# A Minibinder at the Surface of a DUF1857 Protein

The starting design was a 66-residue helical minibinder directed at a DUF1857 domain-containing protein from Eurotiales. All structures and changes in binding described here were computed, not measured.

Target sequence: MVLITTATTTPVNPPGAQPILTHAELWATLVSKARHPEPFVSAIERSRIIHEHADGLTRSVLFKGQDKEIEEEIRYIGSTTVDFFVSTGQHITNTISGGDSGDPADLYLTFTFEWPHPDVEAGSQQEEELRGRYAAMGRQVVPHTVAVARERIIQEEESSTNLRSRQDALHELTAGGGLRGNR

Starting binder sequence: MDYDKMSMEELGKELEYLDNHNGPSEDFSKVFKALRKKGATDQDIDFILFLMDSGVAEMFAKYFNR

Modelled complex:
């Protein structure tokens, strides 16, 4: 019996990133996907929340092509970590951490994975191959999650910009004066 | 489409296509059945489901290309 573990980290706001994601914005994305994954994952046919409370939820998910639902217990640890316990035995965390600069934008997203393999021998070639696959997956999944969060904020900013532009146009139309061109 | 004639790698590419095009559940089921016929284990299927949940469909074909 072996428990295969991997962890992958990506910077949230690498050089050139725009818009800059805040901790709260990234956290909201993680919670939104936990509560309602279908808009994020086309391969999910349906999901439902079994139990929900302030500190987490239990959900059931049916994937396309499968006939049995997978149950997940999800726990929020402050606004730092989303903790997933999957009924098939996997344990996953999504953690938002700061770097050492003290800059609020100096953020990292780390996923940890625990994959139980009762039929795999510790130290075997099969264990090493599986660990390599899980590490490769993490290198794709973690940056993808940040990209999804950034896309959400881009969409929200475009919507707010369009609304603000209409409000600014209306305000300029109703302001009248024009003699206070600065400020 | 005759999935039983496809290689494991071709079936992985078909999963990527289905995932990217919101394919129907019936086609996913046929691909999973074909993968199992070619020796895909429950462990392989669990990992594929996780890739689907994670939104990294481009990994499907690479998973089987070995």
């Amino acid at each position: 019996m072996v428990l295969i573990t991997t962890a992958t980290t990506t910077p949230v706001n690498p050089p050139g990133a725009q818009p800059i994601l805040t901790h709260a914005e990234l956290w909201a994305t993680l919670v939104s996907k936990a509560r309602h994954p279908e808009p994020f994952v086309s391969a999910i046919e349906r999901s439902r929340i079994i139990h929900e409370h302030a500190d987490g939820l239990t959900r059931s998910v049916l994937f396309k092509g499968q006939d049995k639902e997978i149950e997940e217990e999800i726990r929020y640890i402050g606004s730092t970590t989303v903790d997933f316990f999957v009924s098939t035995g996997q344990h996953i965390t999504n953690t938002i951490s700061g770097g050492d600069s003290g800059d609020p934008a100096d953020l990292y997203l780390t996923f940890t994975f625990e994959w139980p393999h009762p039929d795999v021998e510790a130290g075997s070639q099969q264990e090493e191959e599986l660990r390599g696959r899980y590490a490769a997956m993490g290198r794709q999944v973690v940056p993808h999650t940040v990209a999804v969060a950034r896309e959400r904020i881009i969409q929200e900013e475009e919507s707010s910009t369009n609304l603000r532009s209409r409000q600014d146009a209306l305000h300029e139309l109703t302001a009248g004066g024009g003699l206070r061109g600065n400020r | 489409m005759d999935y039983d004639k496809m290689s494991m790698e071709e079936l992985g590419k078909e999963l990527e296509y289905l995932d990217n095009h919101n394919g129907p559940s019936e086609d996913f089921s046929k691909v999973f059945k074909a993968l199992r016929k070619k020796g895909a284990t429950d462990q392989d299927i669990d990992f594929i489901l996780f890739l689907m949940d994670s939104g990294v469909a481009e990994m499907f074909a690479k998973y089987f290309n070995r």

The binder's third helix lay against a largely nonpolar surface, with F50 meeting target I92, F113, W115 and M137, and F47 meeting target W115, Y134 and M137. Its second helix rested on the target's K64–G65 loop, and its fourth ran beside the target helix bearing R133 and Q140. Binder D19 hydrogen-bonded to target S42.

## Step 1: L49Y

Binder L49, in the third helix, rested against target F63 and Q66. With tyrosine there, predicted affinity stayed about where it was, and the starting design remained the reference, the best design so far. Y49 kept both contacts and added hydrogen bonds to target Q66 and the K64 backbone. These may merely have replaced bonds to water.

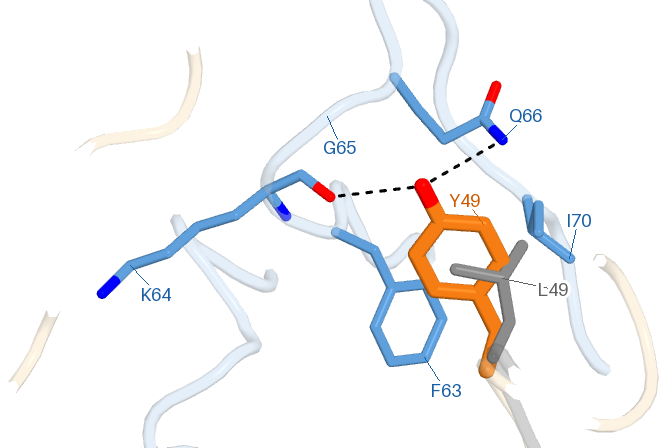
L49Y beside target F63, K64, G65 and Q66, with the old side chain gray, the new one orange and target residues blue. The close-ups each come from a single predicted structure, whose polar contacts are dashed; the text goes by what most predictions agree on, which may be fewer bonds.

## Step 2: L51K

Binder L51, in the same helix, touched target M137. The L51K variant was predicted to be a weaker binder than the reference and was set aside. No reliable bound arrangement emerged. A charged side chain was probably a poor neighbor for the nonpolar methionine.

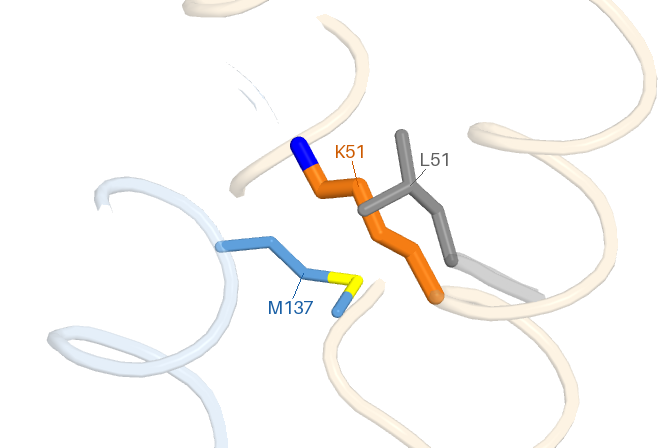
L51K with target M137.

## Step 3: Q43Y

Binder Q43, also in the third helix, lay against target H117 and hydrogen-bonded to it. Q43Y did not appreciably alter the modelled association and was not retained. Tyrosine lost the hydrogen bond but contacted both H117 and P118 of the target, while binder F28 reached target A43. Added packing apparently balanced the lost polar interaction.

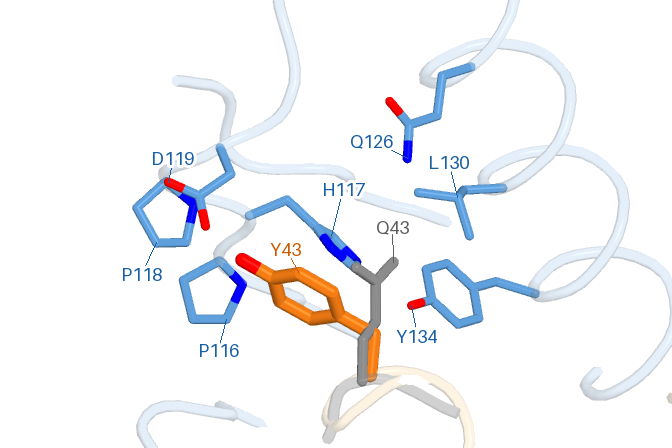
Q43Y near target P116, H117, P118 and Y134.

## Step 4: F32A

Binder F32, in the second helix, covered target G65. In the prediction, F32A strongly disfavored complex formation, and it was dropped. The binder could not be placed with confidence. Glycine leaves the backbone accessible to a flat ring, and alanine was presumably too short to supply that contact.

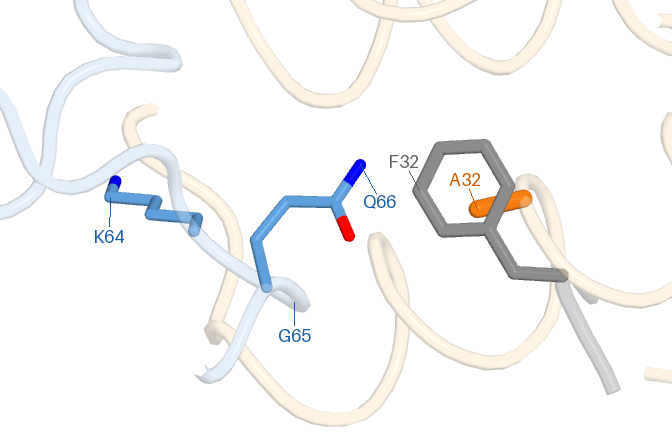
F32A beside target K64, G65 and Q66.

## Step 5: Y63Q

Binder Y63, in the fourth helix, leaned on target R133. The computed change in binding for Y63Q was essentially none, so the reference stood. Glutamine still touched R133, and binder F47 now reached it too. The contact did not appear to require an aromatic ring.

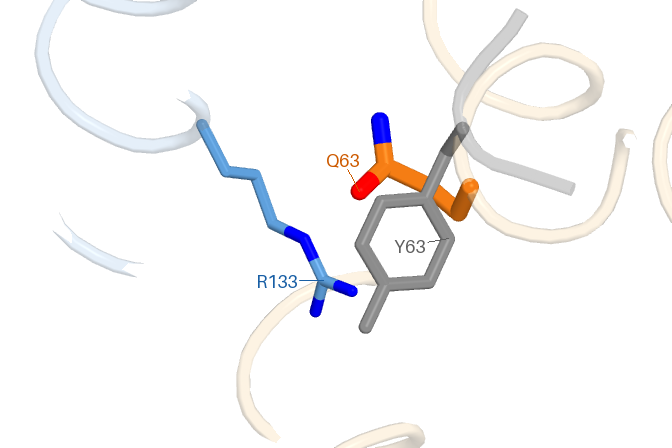
Y63Q with target R133.

## Step 6: F32S

This replacement put serine in place of binder F32, the ring over target G65. Predicted affinity fell, and the variant was discarded. Again the bound position was uncertain. Both small residues probably sacrificed packing, against the target or within the binder, although the contacts did not explain why serine cost less than alanine.

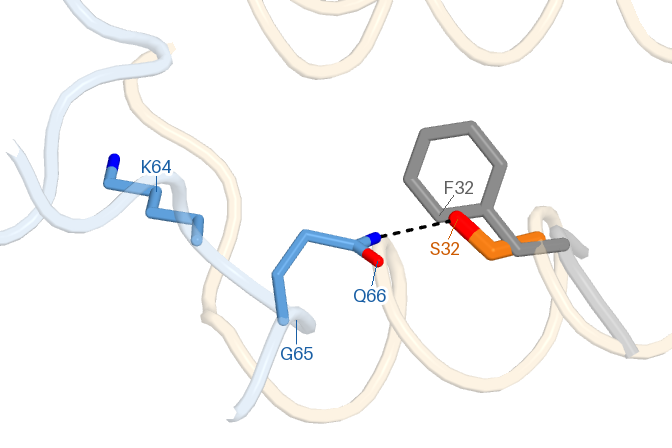
F32S beside target K64, G65 and Q66.

## Step 7: E58D

Binder E58, in the fourth helix, only grazed target Q140. Set against the reference, E58D was predicted to be a roughly equivalent binder and was not kept. Aspartate grazed the same residue, and binder F28 picked up target A43. Shortening so peripheral a side chain seemed to matter little.

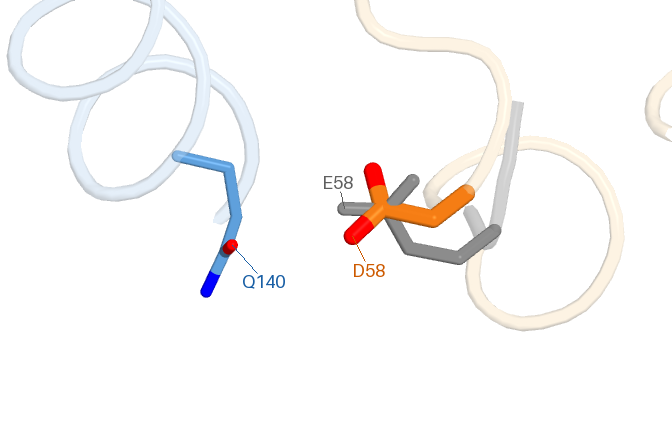
E58D with target Q140.

## Step 8: E58N

Asparagine removed the charge of binder E58, which had brushed target Q140. The modelled association was about as strong as before, leaving the reference unchanged. N58 had no persistent target contact, while binder S54 gained a backbone hydrogen bond to target K33. The charge at position 58 was apparently dispensable.

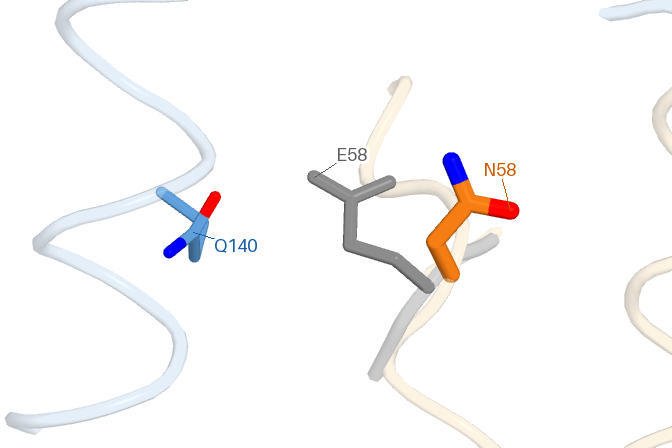
E58N with target Q140.

## Step 9: F28T

Binder F28, in the second helix, lay against target K64. F28T was predicted to disfavor the complex strongly and was not adopted. No dependable binding mode was found. An aromatic face can cover the hydrocarbon stem of lysine, which a short, branched threonine would probably do poorly.

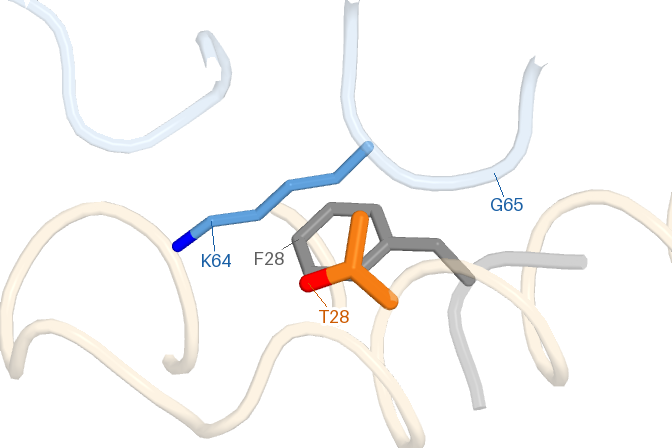
F28T beside target K64 and G65.

## Step 10: F28Q

Here the longer, polar glutamine replaced binder F28 and its ring against target K64. The computed result was a large decrease in binding, and phenylalanine stayed. The binder's placement was again unresolved. Greater length evidently could not substitute for a broad nonpolar surface.

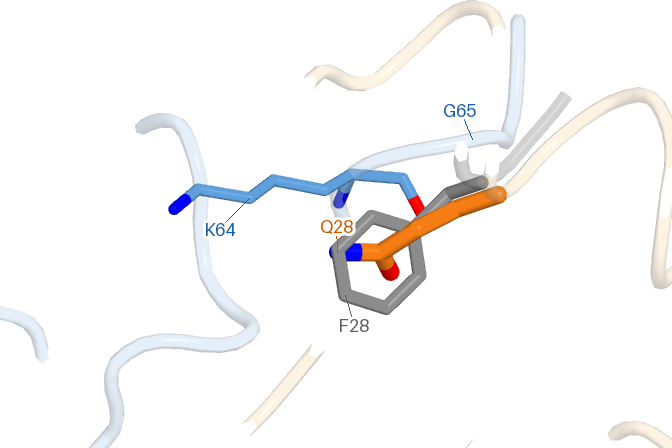
F28Q beside target K64 and G65.

## Step 11: F28L

Leucine offered an aliphatic alternative to binder F28 at target K64. Predicted affinity fell, though less than with threonine or glutamine, and the variant was rejected. It too lacked a trustworthy bound structure. The series suggested that hydrophobicity met part of the requirement, and the ring's size or shape the rest.

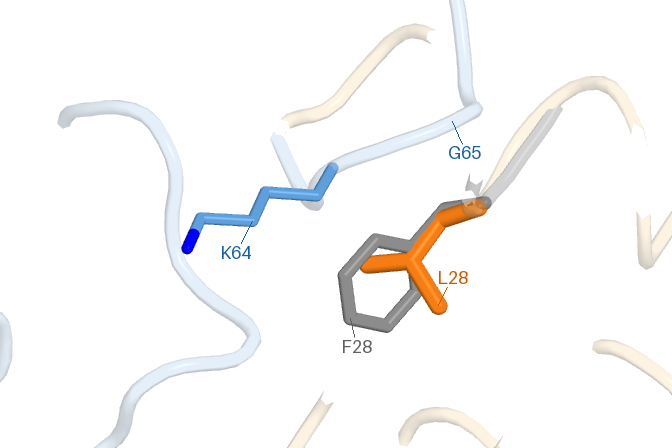
F28L beside target K64 and G65.

## Step 12: G23A

Binder G23, in the loop before the second helix, made a backbone hydrogen bond to target K64. The G23A variant was predicted to be a stronger binder and became the reference. The hydrogen bond persisted, and the methyl group added no target contact. Elsewhere, binder R66 no longer sat near the like-charged target R133. The local contacts did not explain the gain, but alanine may have stiffened the loop in a shape suited to binding.

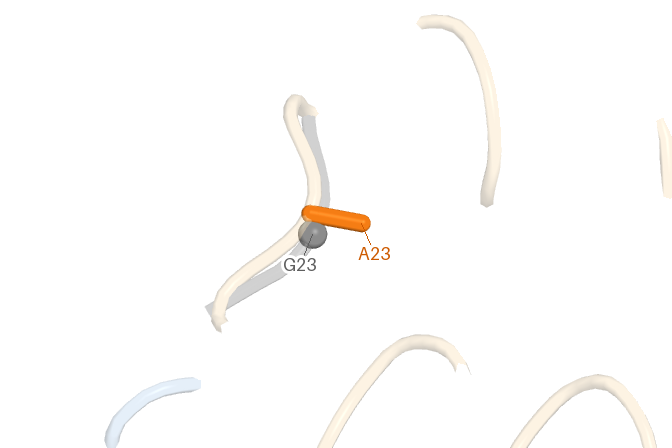
G23A, with no target residue close enough to be drawn.

## Step 13: L49Q

In the new reference, binder L49 still touched target F63 and Q66. L49Q weakened the modelled association and was not carried forward. Glutamine kept both neighbors, but binder S29, Q43 and Y63 lost their packing against target G65, H117 and R133, respectively. Since tyrosine had been tolerated, the position probably needed a substantial nonpolar surface, whether aliphatic or aromatic.

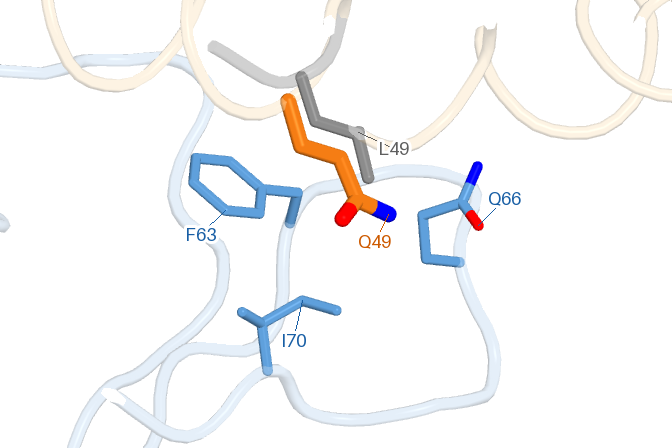
L49Q beside target F63, Q66 and I70.

## Step 14: D53M

In the reference, binder D53 in the third helix touched target F63, made a backbone hydrogen bond to target K33 and formed a salt bridge with target R59. It also lay near the like-charged target E72. D53M was predicted to favor complex formation strongly, and the variant, still carrying A23, became the reference.

Methionine kept the backbone bond and packed against target P37, I44, R59, V61 and F63. Filling this largely nonpolar pocket, and removing an acid from beside E72, probably outweighed the lost salt bridge. Binder R66 was again close to target R133, so that repulsion was no bar to improvement.

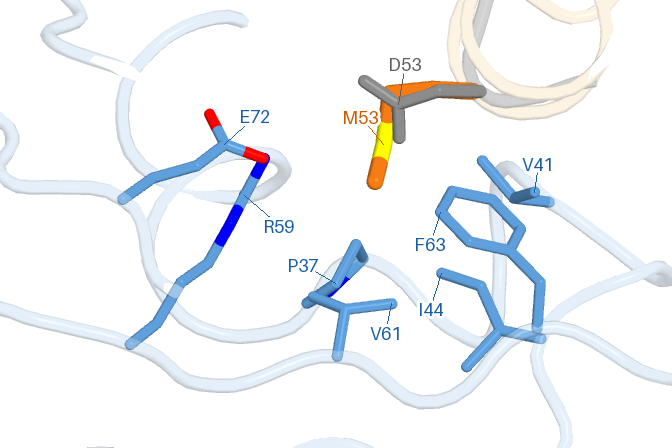
D53M among target P37, I44, R59, V61, F63 and E72.

## Step 15: N22D

Binder N22, in the loop preceding A23, hydrogen-bonded to target K64. Computed binding showed no clear change with N22D, and asparagine was retained. Aspartate turned the contact into a salt bridge, whose attraction may have been offset by the cost of drawing two charges away from water.

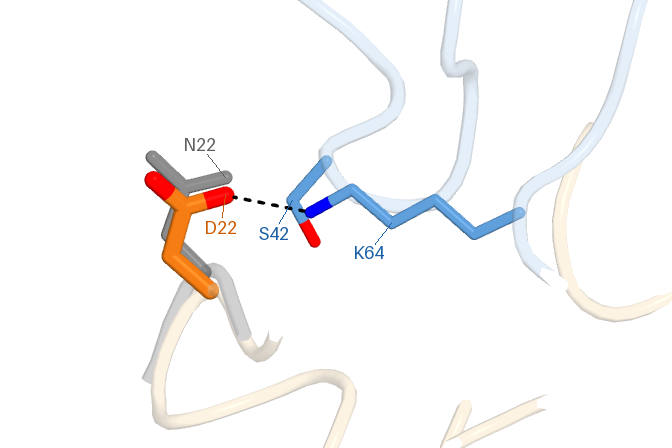
N22D near target S42 and K64.

## What the target asked of a binder

The best design carried G23A and D53M. It had a confidently modelled interface and was predicted to bind far better than the starting design.

Final binder sequence: MDYDKMSMEELGKELEYLDNHNAPSEDFSKVFKALRKKGATDQDIDFILFLMMSGVAEMFAKYFNR

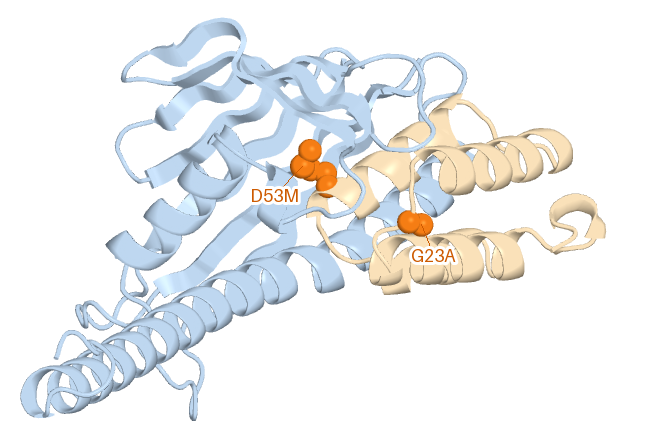
The final complex, with the target pale blue, the binder pale orange and the side chains of G23A and D53M as orange spheres.

The predictions favored nonpolar packing along the binder's third helix: methionine at 53 in the pocket lined by target P37, I44, V61 and F63, leucine or tyrosine at 49, and leucine at 51 against target M137. Binder F47 and F50 made broad contacts there but were never varied. The second helix did best with phenylalanine at both 28 and 32, covering target K64 and G65, and the preceding loop preferred alanine to glycine at 23.

The calculations argued against shrinking either of those two rings, placing glutamine at 49 or lysine at 51, or leaving an acid at 53. Binder positions 22, 43, 58 and 63 tolerated the replacements tried. Extra hydrogen bonds at 49 and a salt bridge at 22 brought no clear predicted gain, while the largest came with a flexible nonpolar side chain in the pocket beside target F63.